# Editing a minibinder against YafQ, step by step

The target is the bacterial mRNA interferase YafQ.

Target sequence: MCGLEYSSQFKKDFKKITKMPITDVIEVCGIISELQKSNSLAAKYVDHNLSGNWLGFKDCHIKPDLVLIYKVDSNTLKLARIGSHSDLFN

Starting binder sequence: QPSEAYRRDVLEFARAAAKVFGIESLQEALDAVATLYRLWREIPELSREEADALLEDWVRRFKEEHAEKLARQ

The predicted pose of the binder on its target:
């Protein structure tokens, strides 16, 4: 099981999303748990590599407009951002 | 060091979450809820008592939001 780290911005993002419907928050945490176990995500989450400013990170969609940006590095799951597409990509 | 109240609430929440998500494994539901509780303690920097209160509130709201579905089980 990977270690877990959070960016300072992820901490702010997470505080904001805890006000969303609880089913969305639970699904986010379920995805984080699966990633810590190094399990592949179900196809519906559209997990894919990012480029540009996010080179080396991955993006998955818990919902069409609820996106988790993360990276697995040296047996550590690094959570970068969580939020709407517009919030994360402007 | 989870309290007795924390352990009871996590199990109830995990069972409800498994039913809502269609998860066939109680373990997956438990892992999701445990991850949520860990993030609540670490990121908001809540006290144990505050984290326990938030978990109880979420369990209550979760049961209310899915009352019809849970009642069929």
């Amino acid at each position: 099981m990977c270690g877990l780290e959070y960016s300072s911005q992820f901490k702010k993002d997470f505080k904001k999303i805890t006000k969303m419907p609880i089913t969305d928050v639970i699904e986010v945490c379920g995805i984080i748990s699966e990633l810590q176990k190094s399990n592949s995500l179900a196809a519906k989450y559209v997990d894919h590599n990012l480029s540009g400013n996010w080179l080396g990170f991955k993006d998955c969609h818990i919902k069409p407009d609820l996106v988790l940006i993360y990276k697995v590095d040296s047996n550590t799951l690094k959570l970068a951002r969580i939020g709407s597409h517009s919030d994360l990509f402007n | 060091q989870p309290s007795e109240a924390y352990r009871r609430d996590v199990l109830e929440f995990a069972r409800a979450a498994a039913k809502v998500f269609g998860i066939e494994s109680l373990q997956e539901a438990l892992d999701a809820v445990a991850t949520l509780y860990r993030l609540w303690r670490e990121i908001p920097e809540l006290s144990r008592e505050e984290a326990d209160a938030l978990l109880e509130d979420w369990v209550r709201r979760f049961k209310e939001e899915h009352a019809e579905k849970l009642a069929r089980q």

However plausible they seem, all structures and binding effects here are computed predictions, not measurements.

## Step 1: Phe21→His + Arg38→Pro

Does Phe21→His + Arg38→Pro improve, impair or maintain binding relative to the parent, meaning the best design so far?

Prediction: It likely impairs binding severely. In the parent, binder Phe21 rests against target Thr23 and Ile26, while binder Arg38 only grazes target Tyr6 and Gln36. The variant cannot be placed reliably. Histidine is more polar, and proline may disrupt the binder's second helix, so either could be responsible.

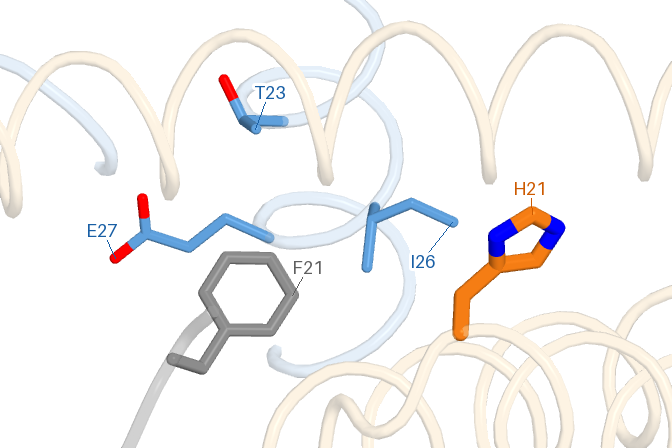
Phe21→His overlaid on the parent's pose, with the old side chain gray, the new one orange, and target Thr23, Ile26 and Glu27 blue. Here and below, any dashes link polar atoms that lie close in one sampled model; some don't hold up in repeat predictions, and the text doesn't count them.

## Step 2: Leu36→Ile + Arg38→Met

A colleague expects Leu36→Ile + Arg38→Met to bind more poorly than the parent. Do you agree?

Prediction: Yes, it should bind more poorly. Binder Leu36, in the second helix, lies against target Cys29, but the variant's contacts are uncertain. Isoleucine branches nearer the backbone and may fit less well, while methionine removes a positive charge. Their effects cannot be separated.

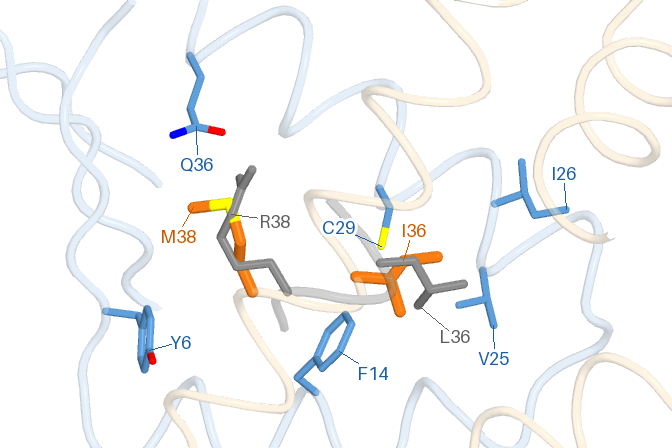
Leu36→Ile + Arg38→Met near target Tyr6, Cys29 and Gln36.

## Step 3: Phe13→Trp + Ile43→Met

How does the Phe13→Trp + Ile43→Met variant bind compared with the parent?

Prediction: It should bind about as well. In the binder's first helix, Trp13 keeps target Ile26 but loses Ile22. In the second, Met43 keeps target Phe14 and trades Tyr6, Phe10 and Lys11 for Lys15. Binder Glu42 also loses its hydrogen bond to target Tyr6. The contacts do not explain why these losses are tolerated, and neither edit is kept.

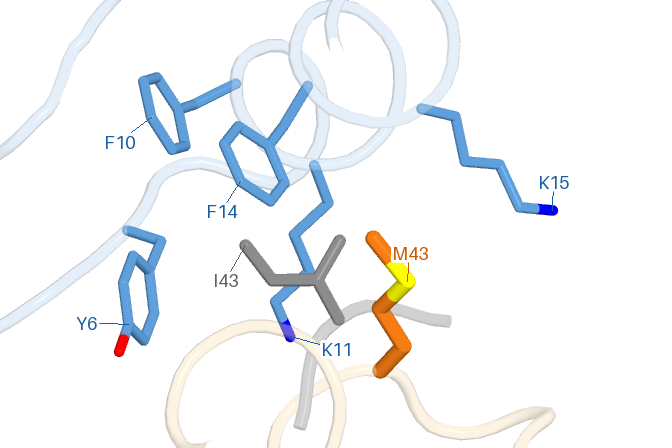
Ile43→Met beside target Tyr6, Phe10, Lys11, Phe14 and Lys15.

## Step 4: Leu39→Phe

What is your verdict on Leu39→Phe: tighter, looser or the same binding?

Prediction: Probably looser. Binder Leu39, in the second helix, nestles against the rings of target Tyr6 and Phe14. With phenylalanine, no dependable arrangement emerges. Both residues are hydrophobic, which suggests that the larger, rigid ring has an unsuitable shape.

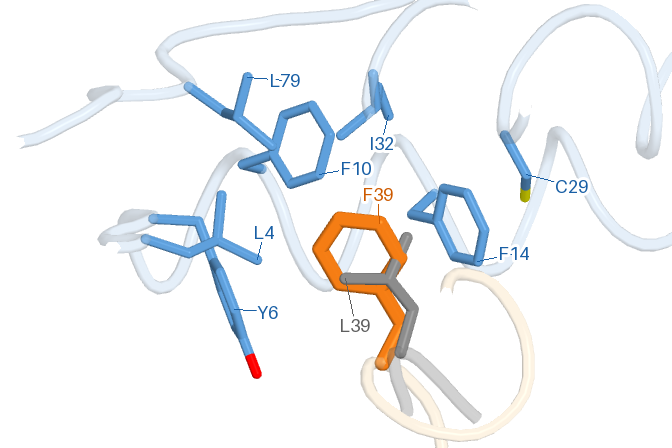
Leu39→Phe among target Tyr6, Phe10, Phe14 and Ile32.

## Step 5: Ile43→Ala + Trp58→Tyr

How does Ile43→Ala + Trp58→Tyr change affinity for the target?

Prediction: It probably lowers it sharply. Binder Ile43 touches target Tyr6, Phe10, Lys11 and Phe14, and Trp58, in the binder's third helix, covers target Thr18, Ile22 and Val25. The variant's placement is uncertain, but shrinking both side chains plausibly removes too much nonpolar surface.

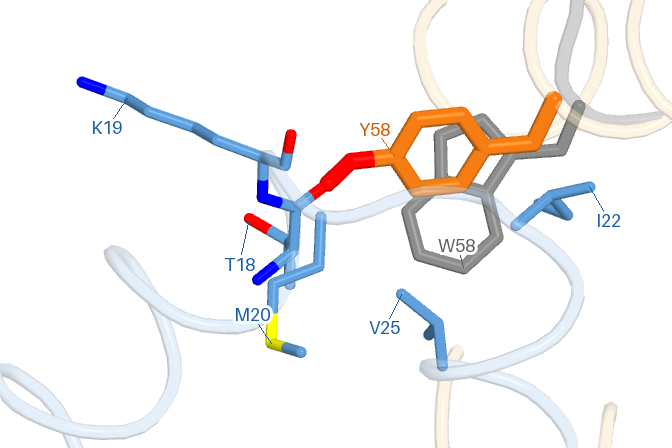
Trp58→Tyr facing target Thr18, Ile22 and Val25.

## Step 6: Glu65→Met

Could Glu65→Met weaken the interaction with the target?

Prediction: Unlikely; it should stay similar. Binder Glu65, in the third helix, only brushes target Ile22, and methionine merely skims Ile22 and Thr23. A hydrophobic side chain presumably gains little with such slight contact. The starting design remains the parent.

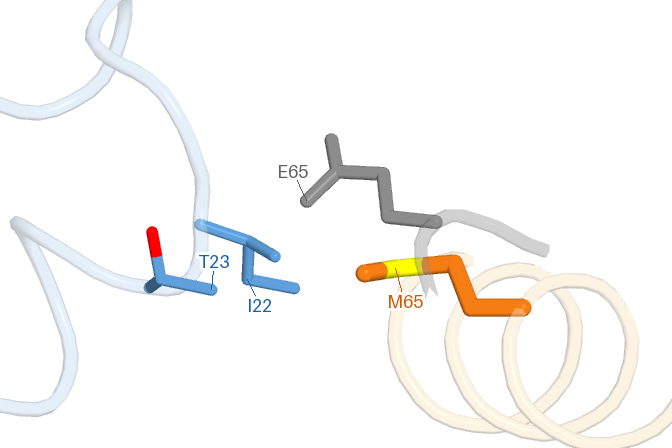
Glu65→Met near target Ile22 and Thr23.

## Step 7: Ala17→Tyr

Would you estimate that Ala17→Tyr improves, impairs or maintains binding?

Prediction: It likely improves binding greatly. Ala17, in the binder's first helix, makes no lasting contact, whereas tyrosine reaches target Ile26. Binder Leu36 also gains contact with target Ile22. The ring appears to cover hydrophobic surface that a methyl group cannot reach. This variant becomes the parent.

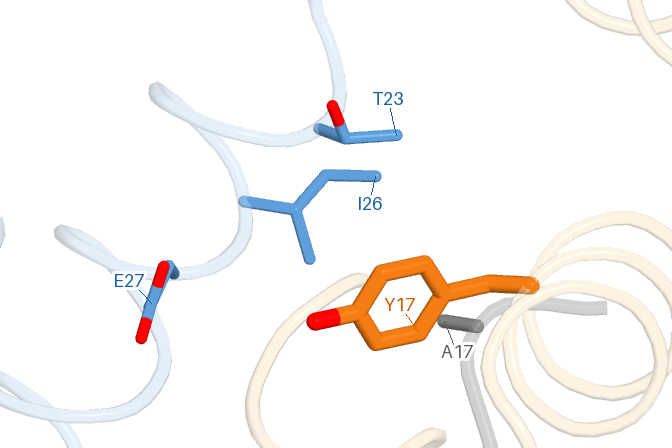
Ala17→Tyr beside target Thr23, Ile26 and Glu27.

## Step 8: Phe13→Asp + Leu39→Val

Is it true, as a colleague predicts, that Phe13→Asp + Leu39→Val binds more poorly than the parent?

Prediction: Yes, probably far more poorly. Binder Phe13 covers target Ile22 and Ile26, and binder Leu39 meets target Tyr6 and Phe14. The variant finds no convincing position. Aspartate would bring charge to a greasy patch, and valine may fall short of the rings; either could contribute.

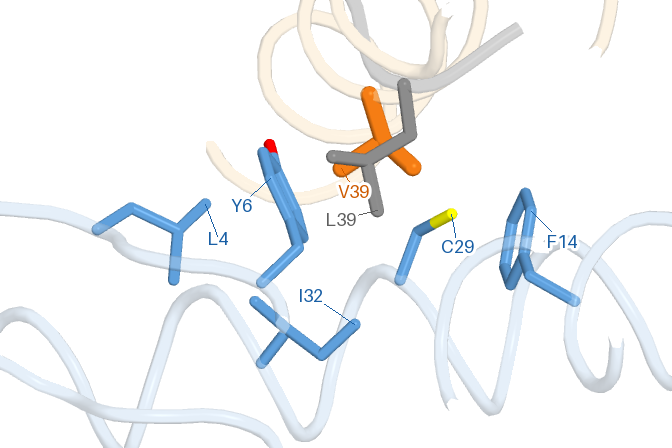
Leu39→Val among target Tyr6, Phe14 and Ile32.

## Step 9: Leu36→Arg

How would you describe the Leu36→Arg variant's binding compared with the parent's?

Prediction: It should bind much more weakly. In this parent, binder Leu36 contacts target Ile22, Ile26 and Cys29. Arginine leaves the complex poorly defined, probably because this nonpolar patch offers its charge nothing to replace the surrounding water.

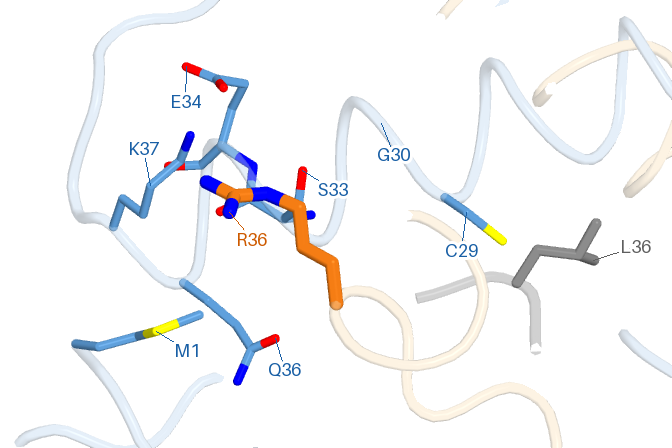
Leu36→Arg overlaid on the parent's pose, with target Cys29, Ser33 and Glu34.

## Step 10: Leu36→Thr

Is binding tighter, looser or the same with Leu36→Thr?

Prediction: Probably much looser. Threonine keeps target Ile26 and Cys29 but loses Ile22, and binder Thr35 parts from target Ile32. A new hydrogen bond from binder Arg38 to target Gln36 does not compensate. As with arginine, the likely lesson is that this site favors leucine's nonpolar bulk.

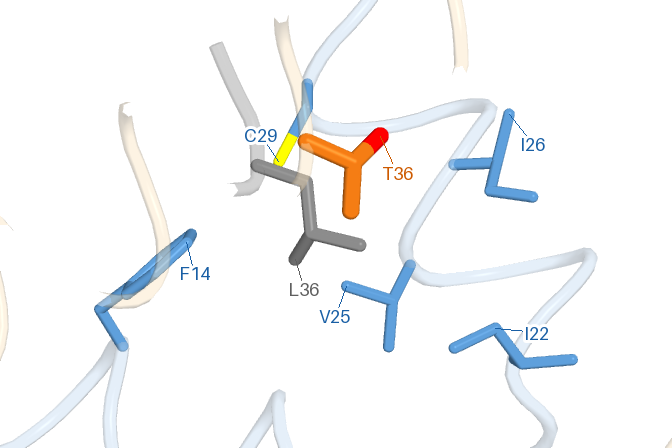
Leu36→Thr facing target Ile22, Ile26 and Cys29.

## Step 11: Ile43→Met

What does Ile43→Met alone do to affinity?

Prediction: It probably lowers it greatly. Methionine retains target Tyr6, Phe10, Lys11 and Phe14, yet binder Leu36 loses target Ile22 and Ile26, and binder Trp40 loses target Thr18. The longer side chain may nudge the second helix out of place. The same edit is tolerated in step 3, with binder Trp13 and Ala17, so its cost seems to depend on context.

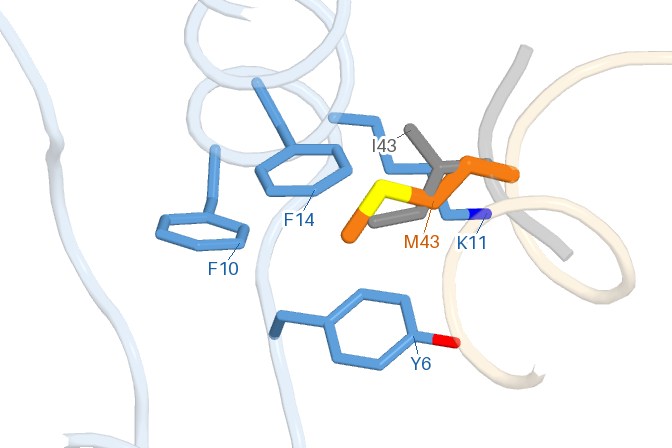
Ile43→Met beside target Tyr6, Phe10, Lys11 and Phe14.

## Step 12: Phe21→Met + Ile43→Val

Could Phe21→Met + Ile43→Val weaken the interaction?

Prediction: Unlikely; it should strengthen it. Binder Met21 touches target Thr23, as phenylalanine does in the parent. Binder Val43 keeps only target Phe14, while binder Arg38 gains a hydrogen bond to target Gln36. Slimmer side chains may let the helices settle better, but the contacts do not clearly explain the gain or single out either edit. Both are carried forward.

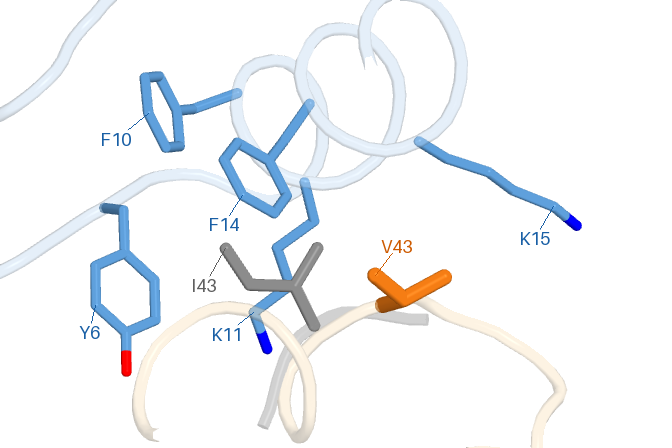
Ile43→Val near target Tyr6, Lys11 and Phe14.

## Step 13: Pro44→Leu

Do you expect Pro44→Leu to improve, impair or maintain binding?

Prediction: It likely improves binding greatly. Pro44, in the binder's second helix, scarcely reaches target Lys11 and Lys15, whereas leucine lies against target Phe14 and Lys15. It plausibly suits both the aromatic ring and the lysine's hydrocarbon stem.

Contacts shift elsewhere too. Binder Arg38 gains target Leu4, binder Arg61 gains target Ile22, and binder Glu28 approaches the similarly charged target Glu34. Binder Tyr17, Val33 and Leu36 lose target Thr23, Ile26 and Ile22, respectively. This variant becomes the parent.

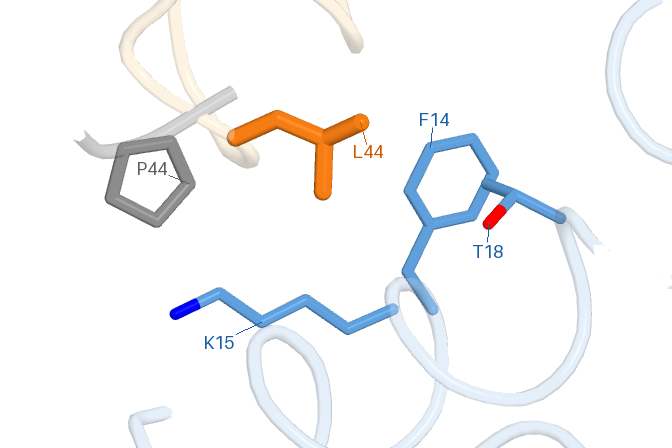
Pro44→Leu with target Phe14, Lys15 and Thr18, the earlier binder overlaid on the new pose.

## Step 14: Val43→Ala + Asp57→Glu

A colleague expects Val43→Ala + Asp57→Glu to bind more poorly than the parent. What is your opinion?

Prediction: No, binding should be comparable. Binder Ala43 keeps target Tyr6 but loses Lys11 and Phe14, and binder position 57 makes no lasting contact with either acid. A new salt bridge between binder Glu45 and target Lys11 may offset the lost packing. The parent is unchanged.

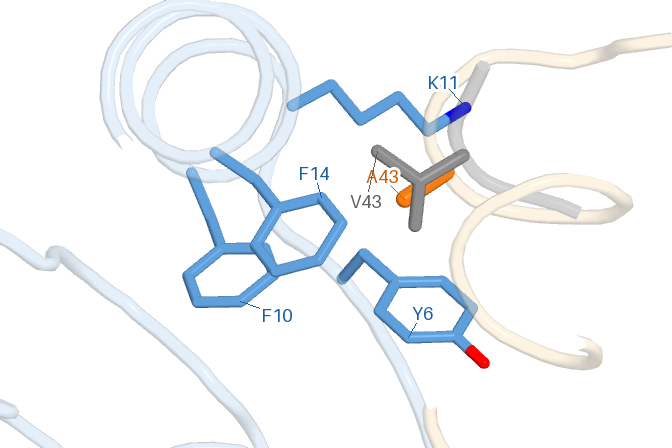
Val43→Ala beside target Tyr6, Phe10, Lys11 and Phe14.

## Step 15: Arg38→Glu + Glu42→Ile

Compared with the parent, how does Arg38→Glu + Glu42→Ile bind?

Prediction: It should bind much as the parent does. Binder position 38 loses target Leu4. Binder Ile42 still leans on target Tyr6, with a backbone hydrogen bond in place of glutamate's bond. Binder Leu39 loses target Tyr6, but binder Val43 gains target Phe10, and binder Glu45 pairs with target Lys11. These changes seem to cancel, and neither edit is kept.

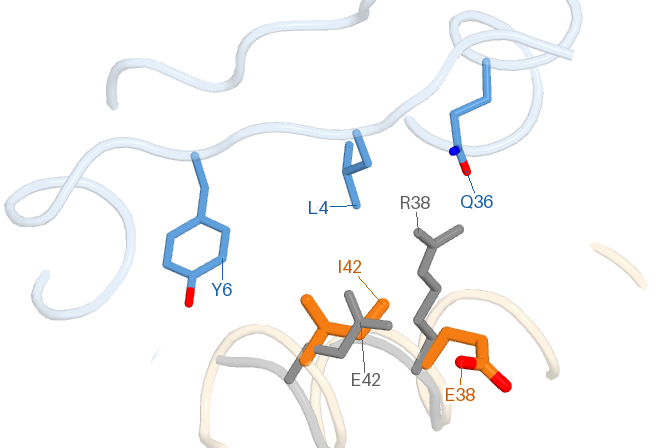
Arg38→Glu + Glu42→Ile near target Leu4, Tyr6 and Gln36.

## Step 16: Leu39→Tyr + Glu42→Tyr

What is your verdict on Leu39→Tyr + Glu42→Tyr: tighter, looser or the same?

Prediction: Probably far looser. Binder Tyr39 leaves target Tyr6 and Phe14 for Leu4, Cys29, Ile32 and Ser33, and hydrogen bonds to Gln36. Binder Tyr42 touches target Leu4 and Tyr6, with hydrogen bonds involving backbone atoms. Despite added packing elsewhere and relief of the Glu28 charge pairing, binder Asp31 loses its salt bridge to target Lys37, and binder Thr35 loses target Ile32. The bulky rings may displace the helix.

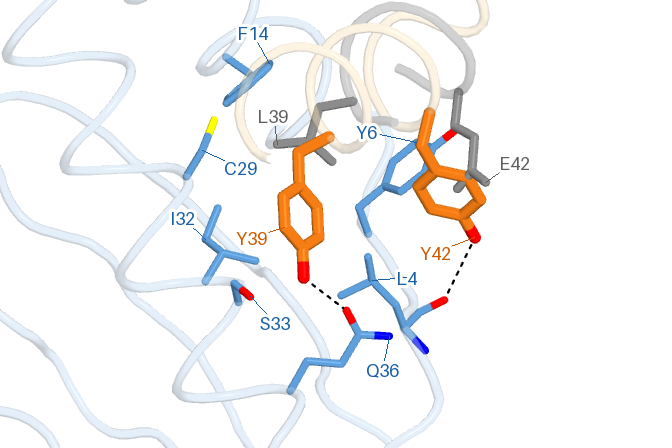
Leu39→Tyr + Glu42→Tyr among target Leu4, Tyr6, Ile32 and Gln36.

## Step 17: Thr35→Tyr + Leu39→Phe

How does Thr35→Tyr + Leu39→Phe change affinity?

Prediction: It probably lowers it steeply. Binder Tyr35 keeps target Cys29 and Ile32, adding Ser33 and a hydrogen bond to Gln36. Binder Phe39 keeps target Phe14 but exchanges Tyr6 for Leu4, Phe10 and Ile32. Meanwhile, binder Arg38, Glu42 and Leu44 lose their packing against target Leu4, Tyr6 and Phe14, respectively. Crowding is plausible and would agree with step 4, though Tyr35's share is unknown.

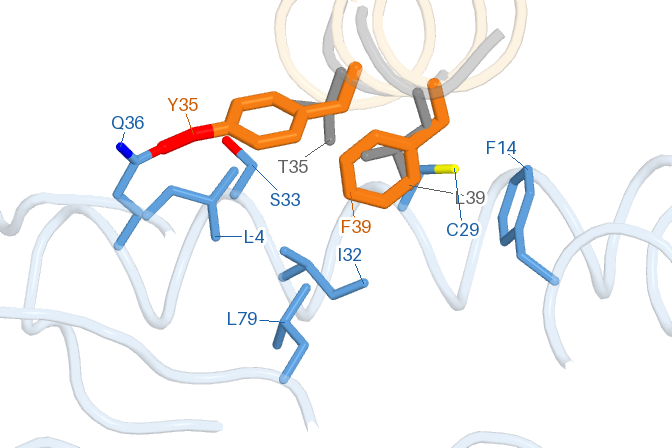
Thr35→Tyr + Leu39→Phe among target Phe14, Cys29, Ile32 and Gln36.

## The best design

The best design comes from step 13 and carries Ala17→Tyr + Phe21→Met + Ile43→Val + Pro44→Leu. It is predicted to bind far better than the start, through a confidently modelled interface.

Final binder sequence: QPSEAYRRDVLEFARAYAKVMGIESLQEALDAVATLYRLWREVLELSREEADALLEDWVRRFKEEHAEKLARQ

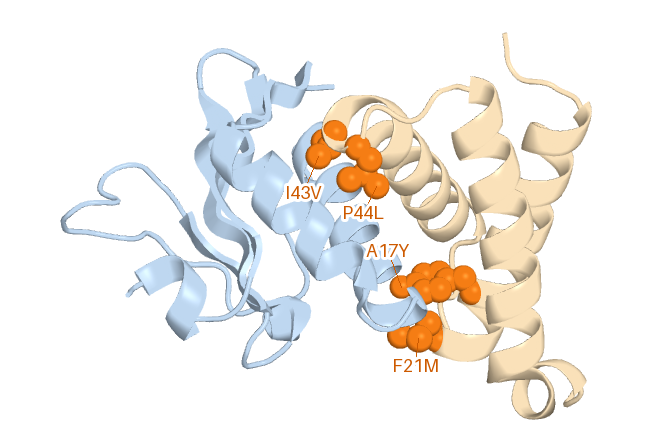
The final complex, with the target pale blue, the binder pale orange, and side chains that differ from the start as orange spheres.

## What YafQ wants from a binder

The predictions favor hydrophobic coverage of two target patches. Around target Ile22, Thr23, Val25 and Ile26, the binder presents Phe13, Tyr17, Met21, Trp58 and Phe62, mostly large aromatic side chains. Around target Tyr6, Phe14 and Lys15, it presents the aliphatic Leu39, Val43 and Leu44. The largest predicted gains come from tyrosine at 17 and leucine at 44, both replacing residues that hardly reach the target.

Alongside these, binder Thr35 and Leu36 cover target Cys29, binder Asp31 pairs with target Lys37, and binder Glu42 hydrogen bonds to target Tyr6. Binder positions 57 and 65 appear tolerant, and 43 accepts a compact side chain.

The predictions argue against polar or charged residues at binder position 36, aromatic rings at 39, and methionine at 43 alongside Tyr17. Aspartate at 13, proline at 38 and a smaller ring at 58 are also suspect, though each appears only with another edit. Overall, they favor adding bulk where the target is still uncovered while preserving the leucines that already fit.